# Reshaping a nanobody against a bacteriocin immunity protein

The starting design is a nanobody that sits against the helices and adjoining loops of a bacteriocin immunity protein from Secundilactobacillus kimchicus. All structures and changes in binding described here come from computation, not experiment.

Target sequence: MEVTKEQLNQLVDKAVEEKLSAMVDKPKRPREWTKLSQEIENHLSHFGNPDAYQLKNSINTILRIKLHVRNVYQINSSNINEARKIVQGLLNTI

Starting nanobody: DVQLQASGGGSVQAGGSLRLSCVASQNHFGFEVVGWYRQVPGSQRERVALILEGFRFYAGSVEGRFTISRDNAKNSIYLQMNNLKPEDSAVYYCRALAYGDYWGQGTQVTVSS

Residues are numbered sequentially along each chain, not by an antibody scheme. The nanobody's CDR2 lies around the target's Tyr53, its CDR1 meets Lys19, Lys26 and Tyr73, and its CDR3 rests on Lys19, Leu20 and Met23. From the framework, Arg47 forms a salt bridge with the target's Asp13.

Each mutant is made from, and compared with, the baseline: the best design up to that point.

## 1. Leu52→Gly and Glu53→Thr

This CDR2 mutant is expected to be a weaker binder, and the baseline stands. The nanobody's Leu52 lies against the target's Ala15, Lys19 and Tyr53, while Glu53 forms salt bridges with the target's Lys19 and Lys56. The mutant cannot be placed reliably. Glycine removes a hydrophobic side chain and threonine removes a charge, so either could be responsible.

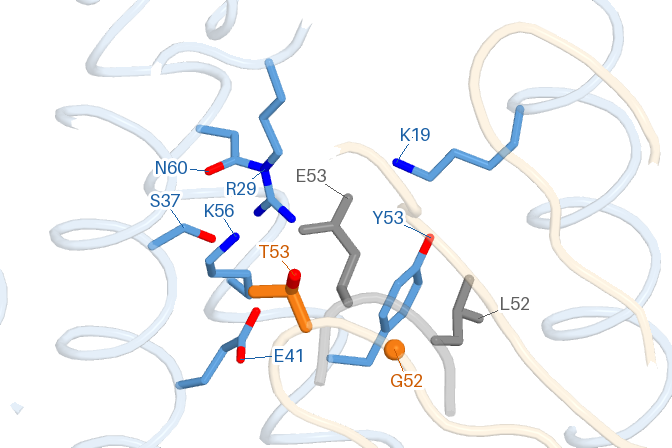
Leu52→Gly and Glu53→Thr overlaid on the baseline pose near target Lys19, Tyr53 and Lys56, with old side chains gray, new ones orange and target residues blue. Here and below, any dashes link polar atoms that lie close in one sampled model; some don't hold up in repeat predictions, and the text doesn't count them.

## 2. Glu53→His and Asp101→Trp

Together these replacements are predicted to be damaging and are dropped. No dependable pose emerges. Histidine is mostly neutral and would substitute poorly for glutamate between the target's lysines. Tryptophan, however, also adds considerable bulk where the nanobody's Asp101 meets the target's Leu20.

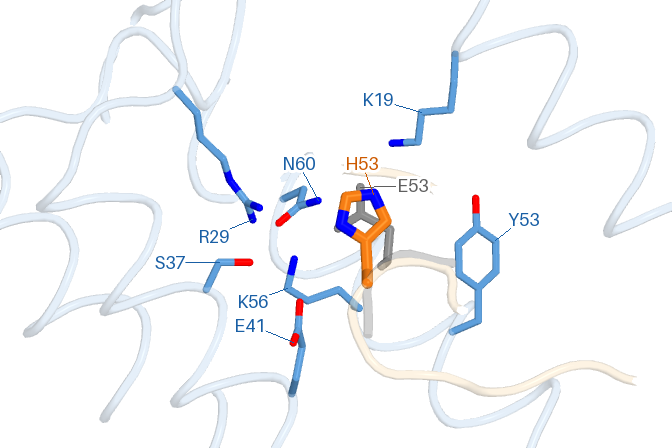
Glu53→His overlaid on the baseline pose near target Lys19, Glu41 and Lys56.

## 3. Arg56→Pro

The mutant is expected to be a stronger binder and becomes the baseline. The nanobody's Arg56 engages the target through a backbone hydrogen bond to Asn49, which proline preserves. Nearby, Phe57 gains contact with the target's Pro50, Glu53 packs against its Lys56, and Leu52 shifts from its Ala15 to Val12. Proline restricts backbone motion, so it may hold CDR2 in a shape that fits.

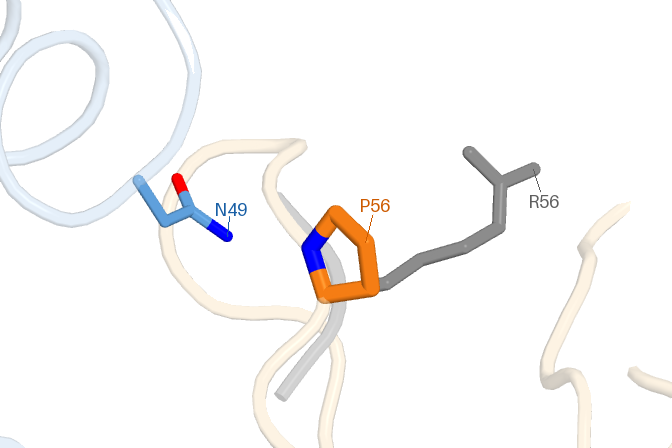
Arg56→Pro beside target Asn49.

## 4. Glu53→Arg and Leu97→Pro

A much weaker binder is expected, so neither replacement is kept. The mutant's position on the target is uncertain. Arginine puts a positive charge where glutamate pairs with the target's Lys19 and Lys56. Proline may distort CDR3 while removing the leucine that covers the target's Lys19 and Leu20. Their effects cannot be separated.

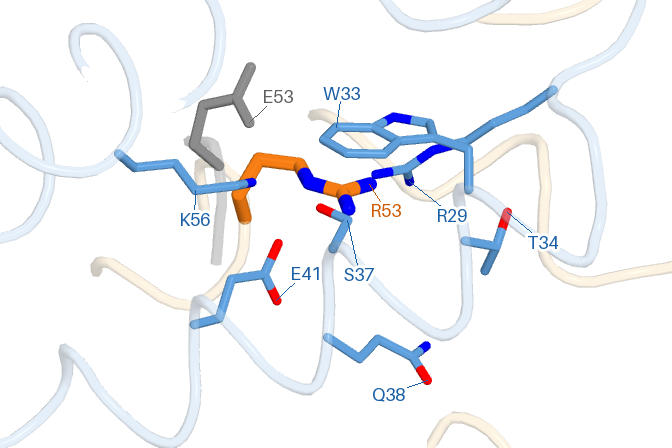
Glu53→Arg overlaid on the baseline pose near target Arg29, Glu41 and Lys56.

## 5. Phe55→Tyr

This replacement is predicted to be damaging, and phenylalanine stays. The nanobody's Phe55 nestles among the target's Glu41, Leu44, Ala52, Tyr53 and Lys56. Tyrosine adds only a hydroxyl, yet the modelled pose becomes unreliable. The site may lack room for that group, or a partner to repay its loss of water.

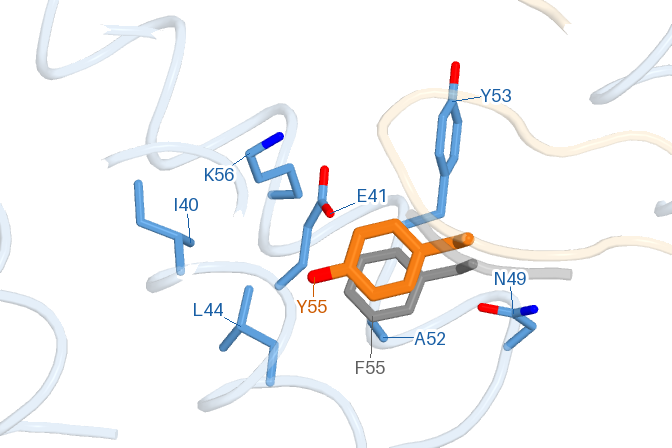
Phe55→Tyr among target Glu41, Leu44, Ala52, Tyr53 and Lys56.

## 6. Phe55→Val

Valine is predicted to be severely damaging and is discarded. No trustworthy complex is obtained. Although hydrophobic, valine is short and branched, and probably cannot fill the space the ring occupies. Taken with the tyrosine result, this suggests a site sensitive to shape as well as polarity.

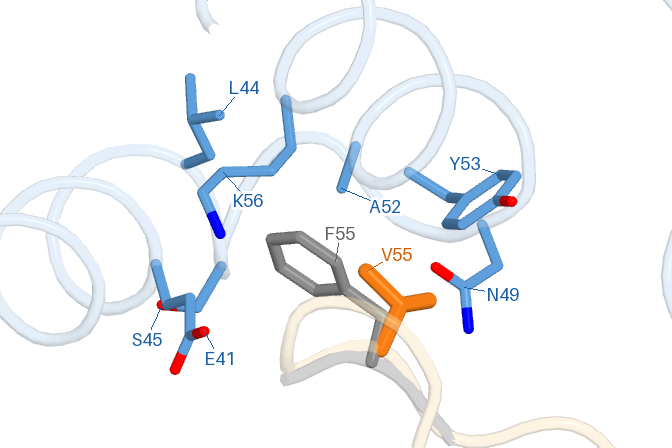
Phe55→Val overlaid on the baseline pose near target Leu44, Ala52 and Tyr53.

## 7. Gly30→Tyr

This CDR1 replacement is predicted to be advantageous and joins the baseline. Glycine only grazes the target's Arg29, whereas tyrosine packs against it. An aromatic face suits arginine's flat, charged end, which may explain the gain. The nanobody's Tyr99 also gains a hydrogen bond to the backbone of the target's Pro27, though it stops packing against Lys28, and Leu97 leaves the target's Lys19.

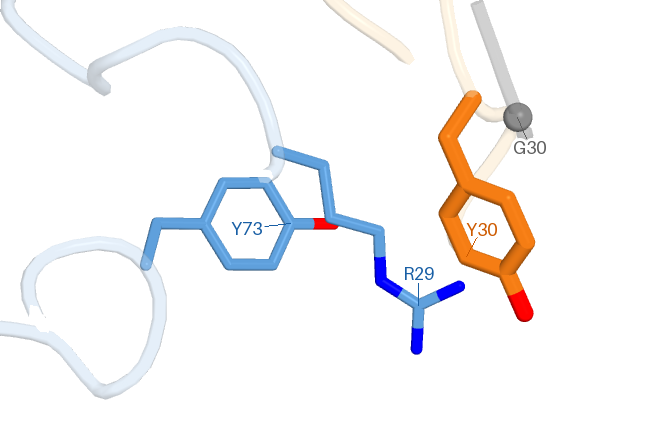
Gly30→Tyr near target Arg29 and Tyr73, with the earlier nanobody overlaid on the mutant's pose.

## 8. Asp101→Leu

The mutant is expected to be a weaker binder, so aspartate remains. Both side chains rest on the target's Leu20, and leucine finds no additional partner. Elsewhere some packing is gained, but the nanobody's Leu52 and Phe57 lose the target's Val12, and Tyr99 loses a hydrogen bond to the backbone of its Lys28. A hydrophobic neighbor on the target does not guarantee that a hydrophobic replacement will help.

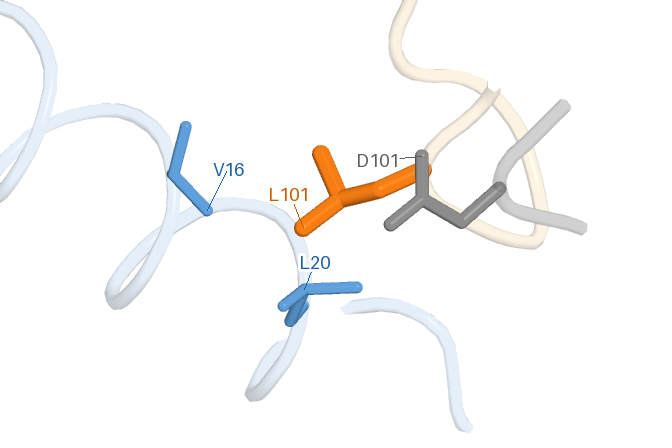
Asp101→Leu near target Val16 and Leu20.

## 9. Phe29→Thr

This replacement is predicted to be tolerated, with little change in binding, and is not adopted. Neither side chain makes lasting contact with the target, which fits the neutral result. The nanobody's Leu97 regains the target's Lys19 without evident benefit.

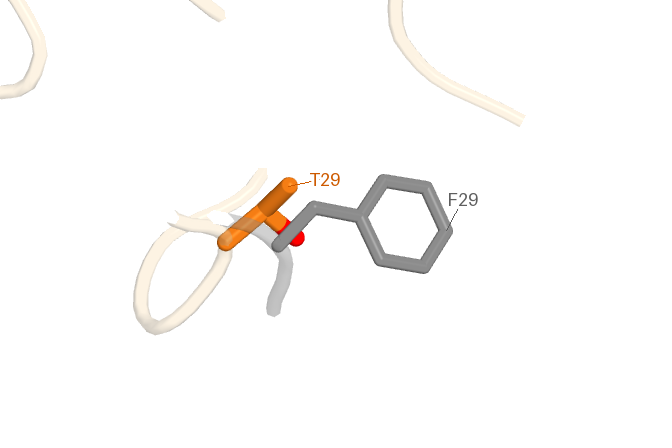
Phe29→Thr, with no target residue close enough to be drawn.

## 10. Glu32→Asp and Ala98→Tyr

Predicted binding is about the same, and the baseline is unchanged. The shorter Asp32 keeps the salt bridge to the target's Lys26 and the hydrogen bond to its Tyr73, but no longer reaches its Lys19. The nanobody's Tyr98, like the alanine before it, merely brushes the target's Met23. Both replacements may be neutral, or their effects may cancel.

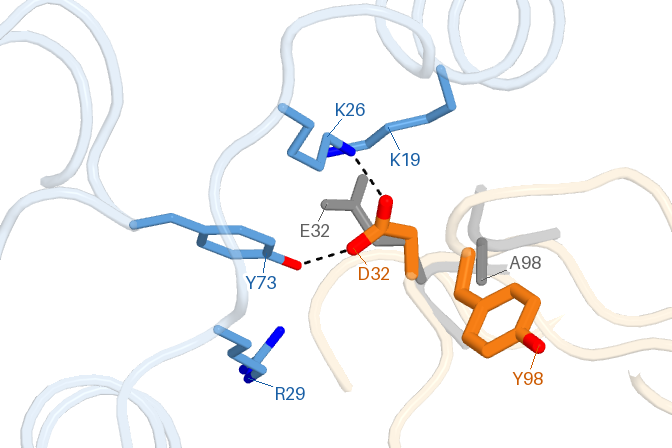
Glu32→Asp and Ala98→Tyr near target Lys19, Lys26, Arg29 and Tyr73.

## 11. Phe57→His and Leu97→Asn

The pair is predicted to be highly damaging and is set aside. The nanobody's Phe57 covers a largely nonpolar patch formed by the target's Leu8, Val12, Asn49, Pro50 and Tyr53, while Leu97 meets its Leu20. Both replacements bring polar groups to these surfaces, a plausible reason why no convincing pose is found.

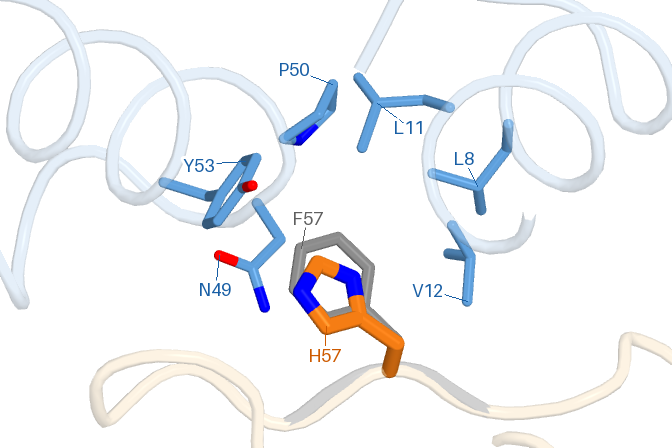
Phe57→His overlaid on the baseline pose near target Leu8, Val12, Pro50 and Tyr53.

## 12. Leu52→Ile and Tyr99→Gln

A stronger binder is expected, and both replacements are carried forward. Ile52 keeps leucine's contacts with the target's Val12 and Tyr53 and adds Ala15. The nanobody's Phe57 now reaches the target's Leu11 and Leu97 returns to its Lys19, although Glu53 loses some packing.

Gln99, by contrast, gives up tyrosine's hydrogen bonds to the target's backbone from Lys26 to Lys28 and only skims that region. Improved hydrophobic packing may outweigh the loss, but neither replacement is tested alone.

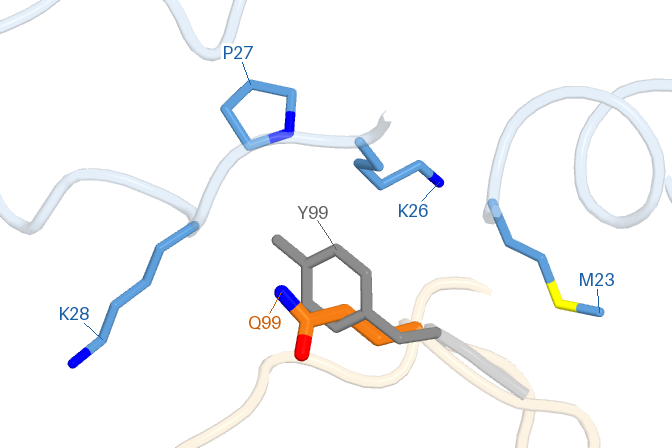
Tyr99→Gln near target Met23, Lys26, Pro27 and Lys28.

## 13. Asp101→Val

Valine is predicted to be damaging and is not retained. Aspartate packs against the target's Leu20, whereas valine makes only glancing contact with Leu20 and Met23. Since leucine also fares worse here, aspartate may help through its solvation or its attraction to this lysine-rich surface. No salt bridge is seen to support the latter idea.

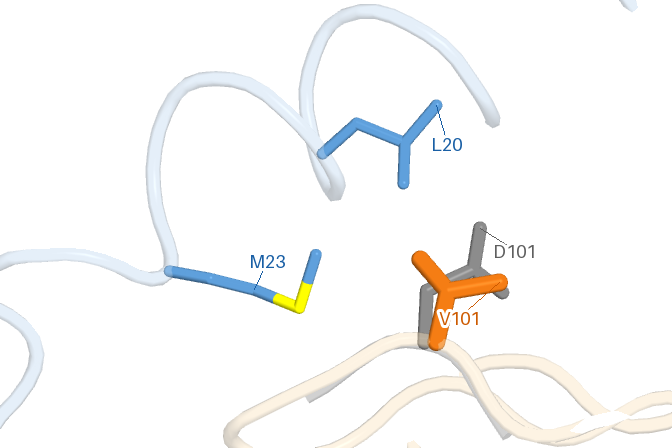
Asp101→Val near target Leu20 and Met23.

## 14. Glu53→Lys and Ala98→Tyr

This mutant is expected to be a far weaker binder, leaving the baseline in place. Its pose is unresolved. Lysine would turn the salt bridges with the target's Lys19 and Lys56 into repulsion. Because Tyr98 appears in the tolerated mutant 10, the charge reversal is the likelier cause.

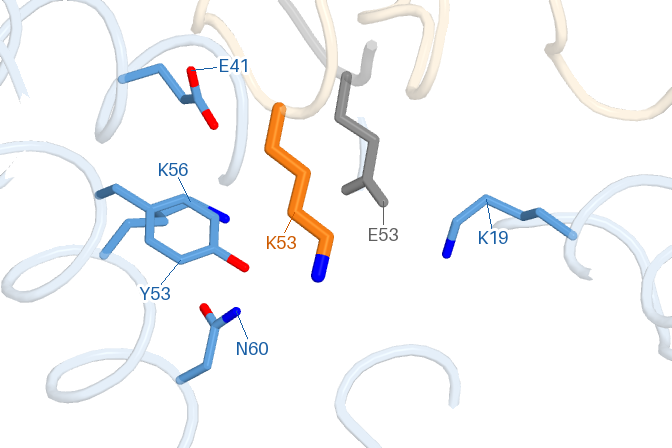
Glu53→Lys near target Lys19, Glu41 and Lys56.

## 15. Ile52→Asn and Pro56→Phe

These replacements are predicted to be very damaging and go no further. The mutant has no well-defined placement. Asparagine brings a polar amide to the target's Val12, Ala15 and Tyr53, while phenylalanine removes proline's restraint beside its Asn49. Either could unsettle CDR2.

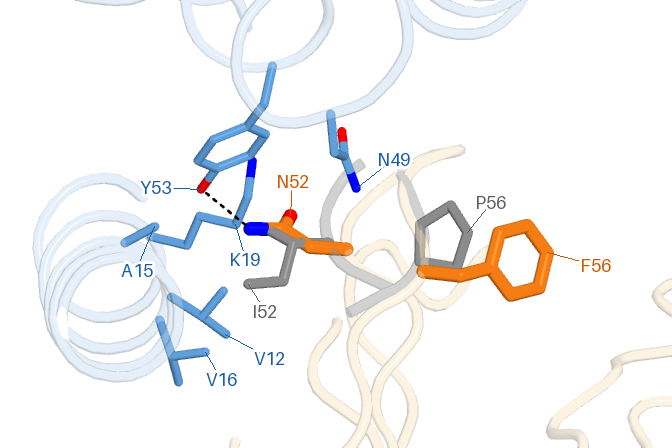
Ile52→Asn and Pro56→Phe near target Val12, Ala15, Asn49 and Tyr53.

## 16. Phe55→Leu and Pro56→Ile

Here the design is expected to be a much weaker binder, and the baseline holds. The modelled complex is too uncertain to show new contacts. Leucine lacks the flat ring that fits against the target's Ala52 and Tyr53, and isoleucine may loosen the loop. The result agrees with the other replacements of Phe55, without isolating that position.

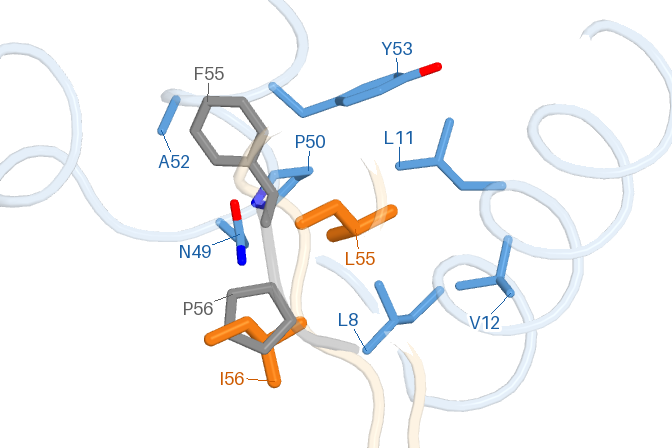
Phe55→Leu and Pro56→Ile near target Asn49, Pro50, Ala52 and Tyr53.

## 17. Gln99→Asp

Aspartate is predicted to be damaging, so glutamine stays. An acid might seem suited to the target's Lys26 and Lys28, but this shorter side chain loses even glutamine's light contact with them and only grazes Met23. The nanobody's Tyr30 gains a hydrogen bond to the target's Glu41, and Glu32 a salt bridge to its Arg29, so the contacts do not fully explain the decline.

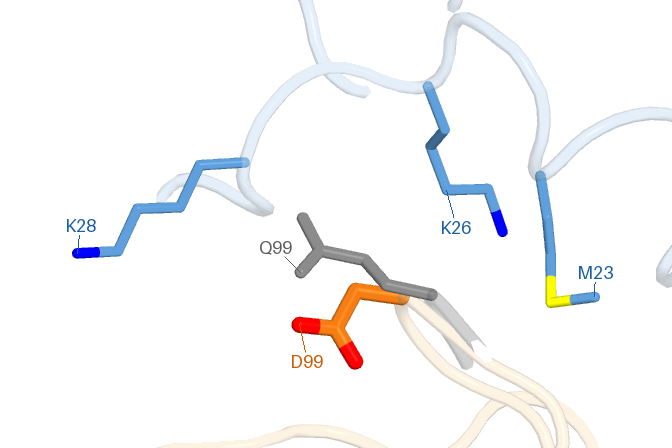
Gln99→Asp near target Met23, Lys26 and Lys28.

## 18. Phe57→Ile

The mutant is expected to be a far weaker binder and is passed over. The nanobody's Phe57 spans the target's Leu8, Leu11, Val12, Asn49 and Tyr53, and with isoleucine no credible pose is found. Hydrophobicity alone seems insufficient, probably because this patch needs the breadth of a phenyl ring.

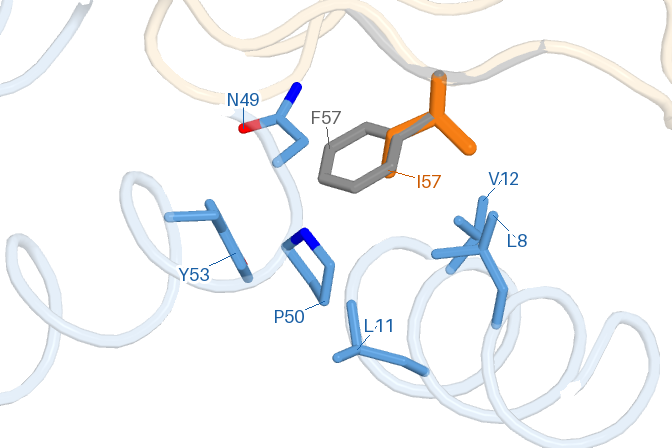
Phe57→Ile overlaid on the baseline pose near target Leu8, Leu11, Val12 and Tyr53.

## 19. Phe29→Thr and Ala98→Tyr

This combination is predicted to be advantageous and becomes the baseline. Thr29 stays clear of the target. Where alanine only brushes the target's Met23, Tyr98 now packs against its Lys26 and Tyr73 and hydrogen-bonds to the backbone of Pro27 and Arg29. The nanobody's Leu97 and Asp101 gain the target's Met23, while Glu53 loses its salt bridge to Lys56.

The contacts point to Tyr98, though it is never tested alone. It makes none of these contacts in mutant 10, where positions 29, 32, 52 and 99 differ, so its value probably depends on its neighbors.

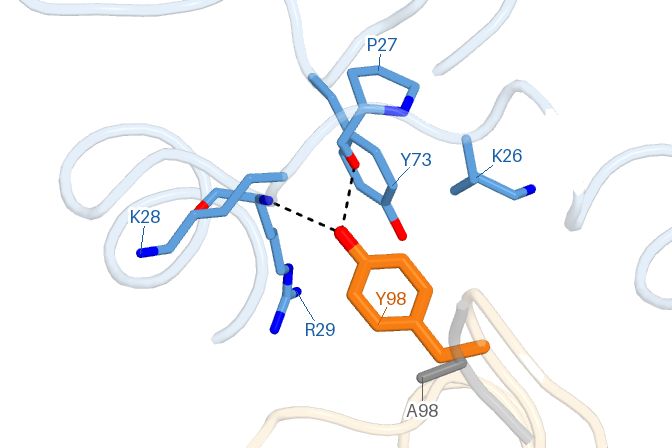
Ala98→Tyr near target Lys26, Pro27, Arg29 and Tyr73.

## What the predictions favor

Mutant 19 is the best design overall, with a confidently modelled interface, and is expected to be a much stronger binder than the start. It carries Phe29→Thr, Gly30→Tyr, Leu52→Ile, Arg56→Pro, Ala98→Tyr and Tyr99→Gln.

Final nanobody: DVQLQASGGGSVQAGGSLRLSCVASQNHTYFEVVGWYRQVPGSQRERVALIIEGFPFYAGSVEGRFTISRDNAKNSIYLQMNNLKPEDSAVYYCRALYQGDYWGQGTQVTVSS

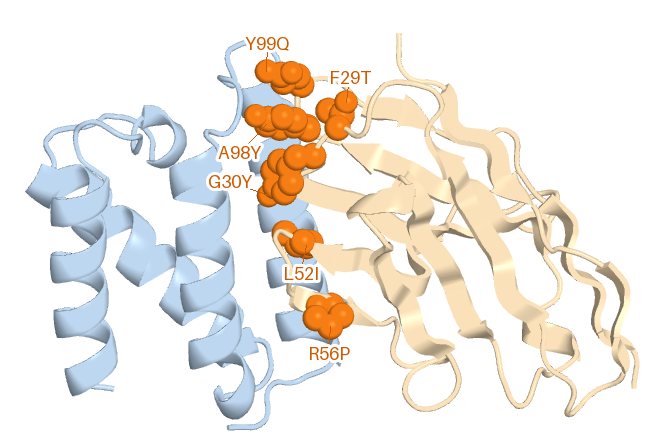
The final complex, with the target pale blue, the nanobody pale orange and side chains that differ from the start as orange spheres.

The predictions favor a hydrophobic CDR2 around the target's Tyr53: phenylalanine at nanobody positions 55 and 57, a branched nonpolar side chain at 52, and proline at 56. In CDR3, Leu97 covers the target's Lys19, Leu20 and Met23, although it is only ever replaced alongside another residue.

Around this core, the favored design meets the target's lysines with acids, Glu32 reaching Lys19 and Lys26 and Glu53 reaching Lys19. Framework Arg47, never varied, pairs with the target's Asp13. Tyrosines at nanobody positions 30 and 98 engage the target's loop from Lys26 to Arg29, with Gln99 alongside.

The predictions disfavor smaller or more polar side chains at nanobody positions 55 and 57, hydrophobic replacements of Asp101, and aspartate at 99. On the evidence of paired replacements, they also argue against glycine or asparagine at 52, losing Pro56 or Leu97, and removing or reversing the negative charge at 53.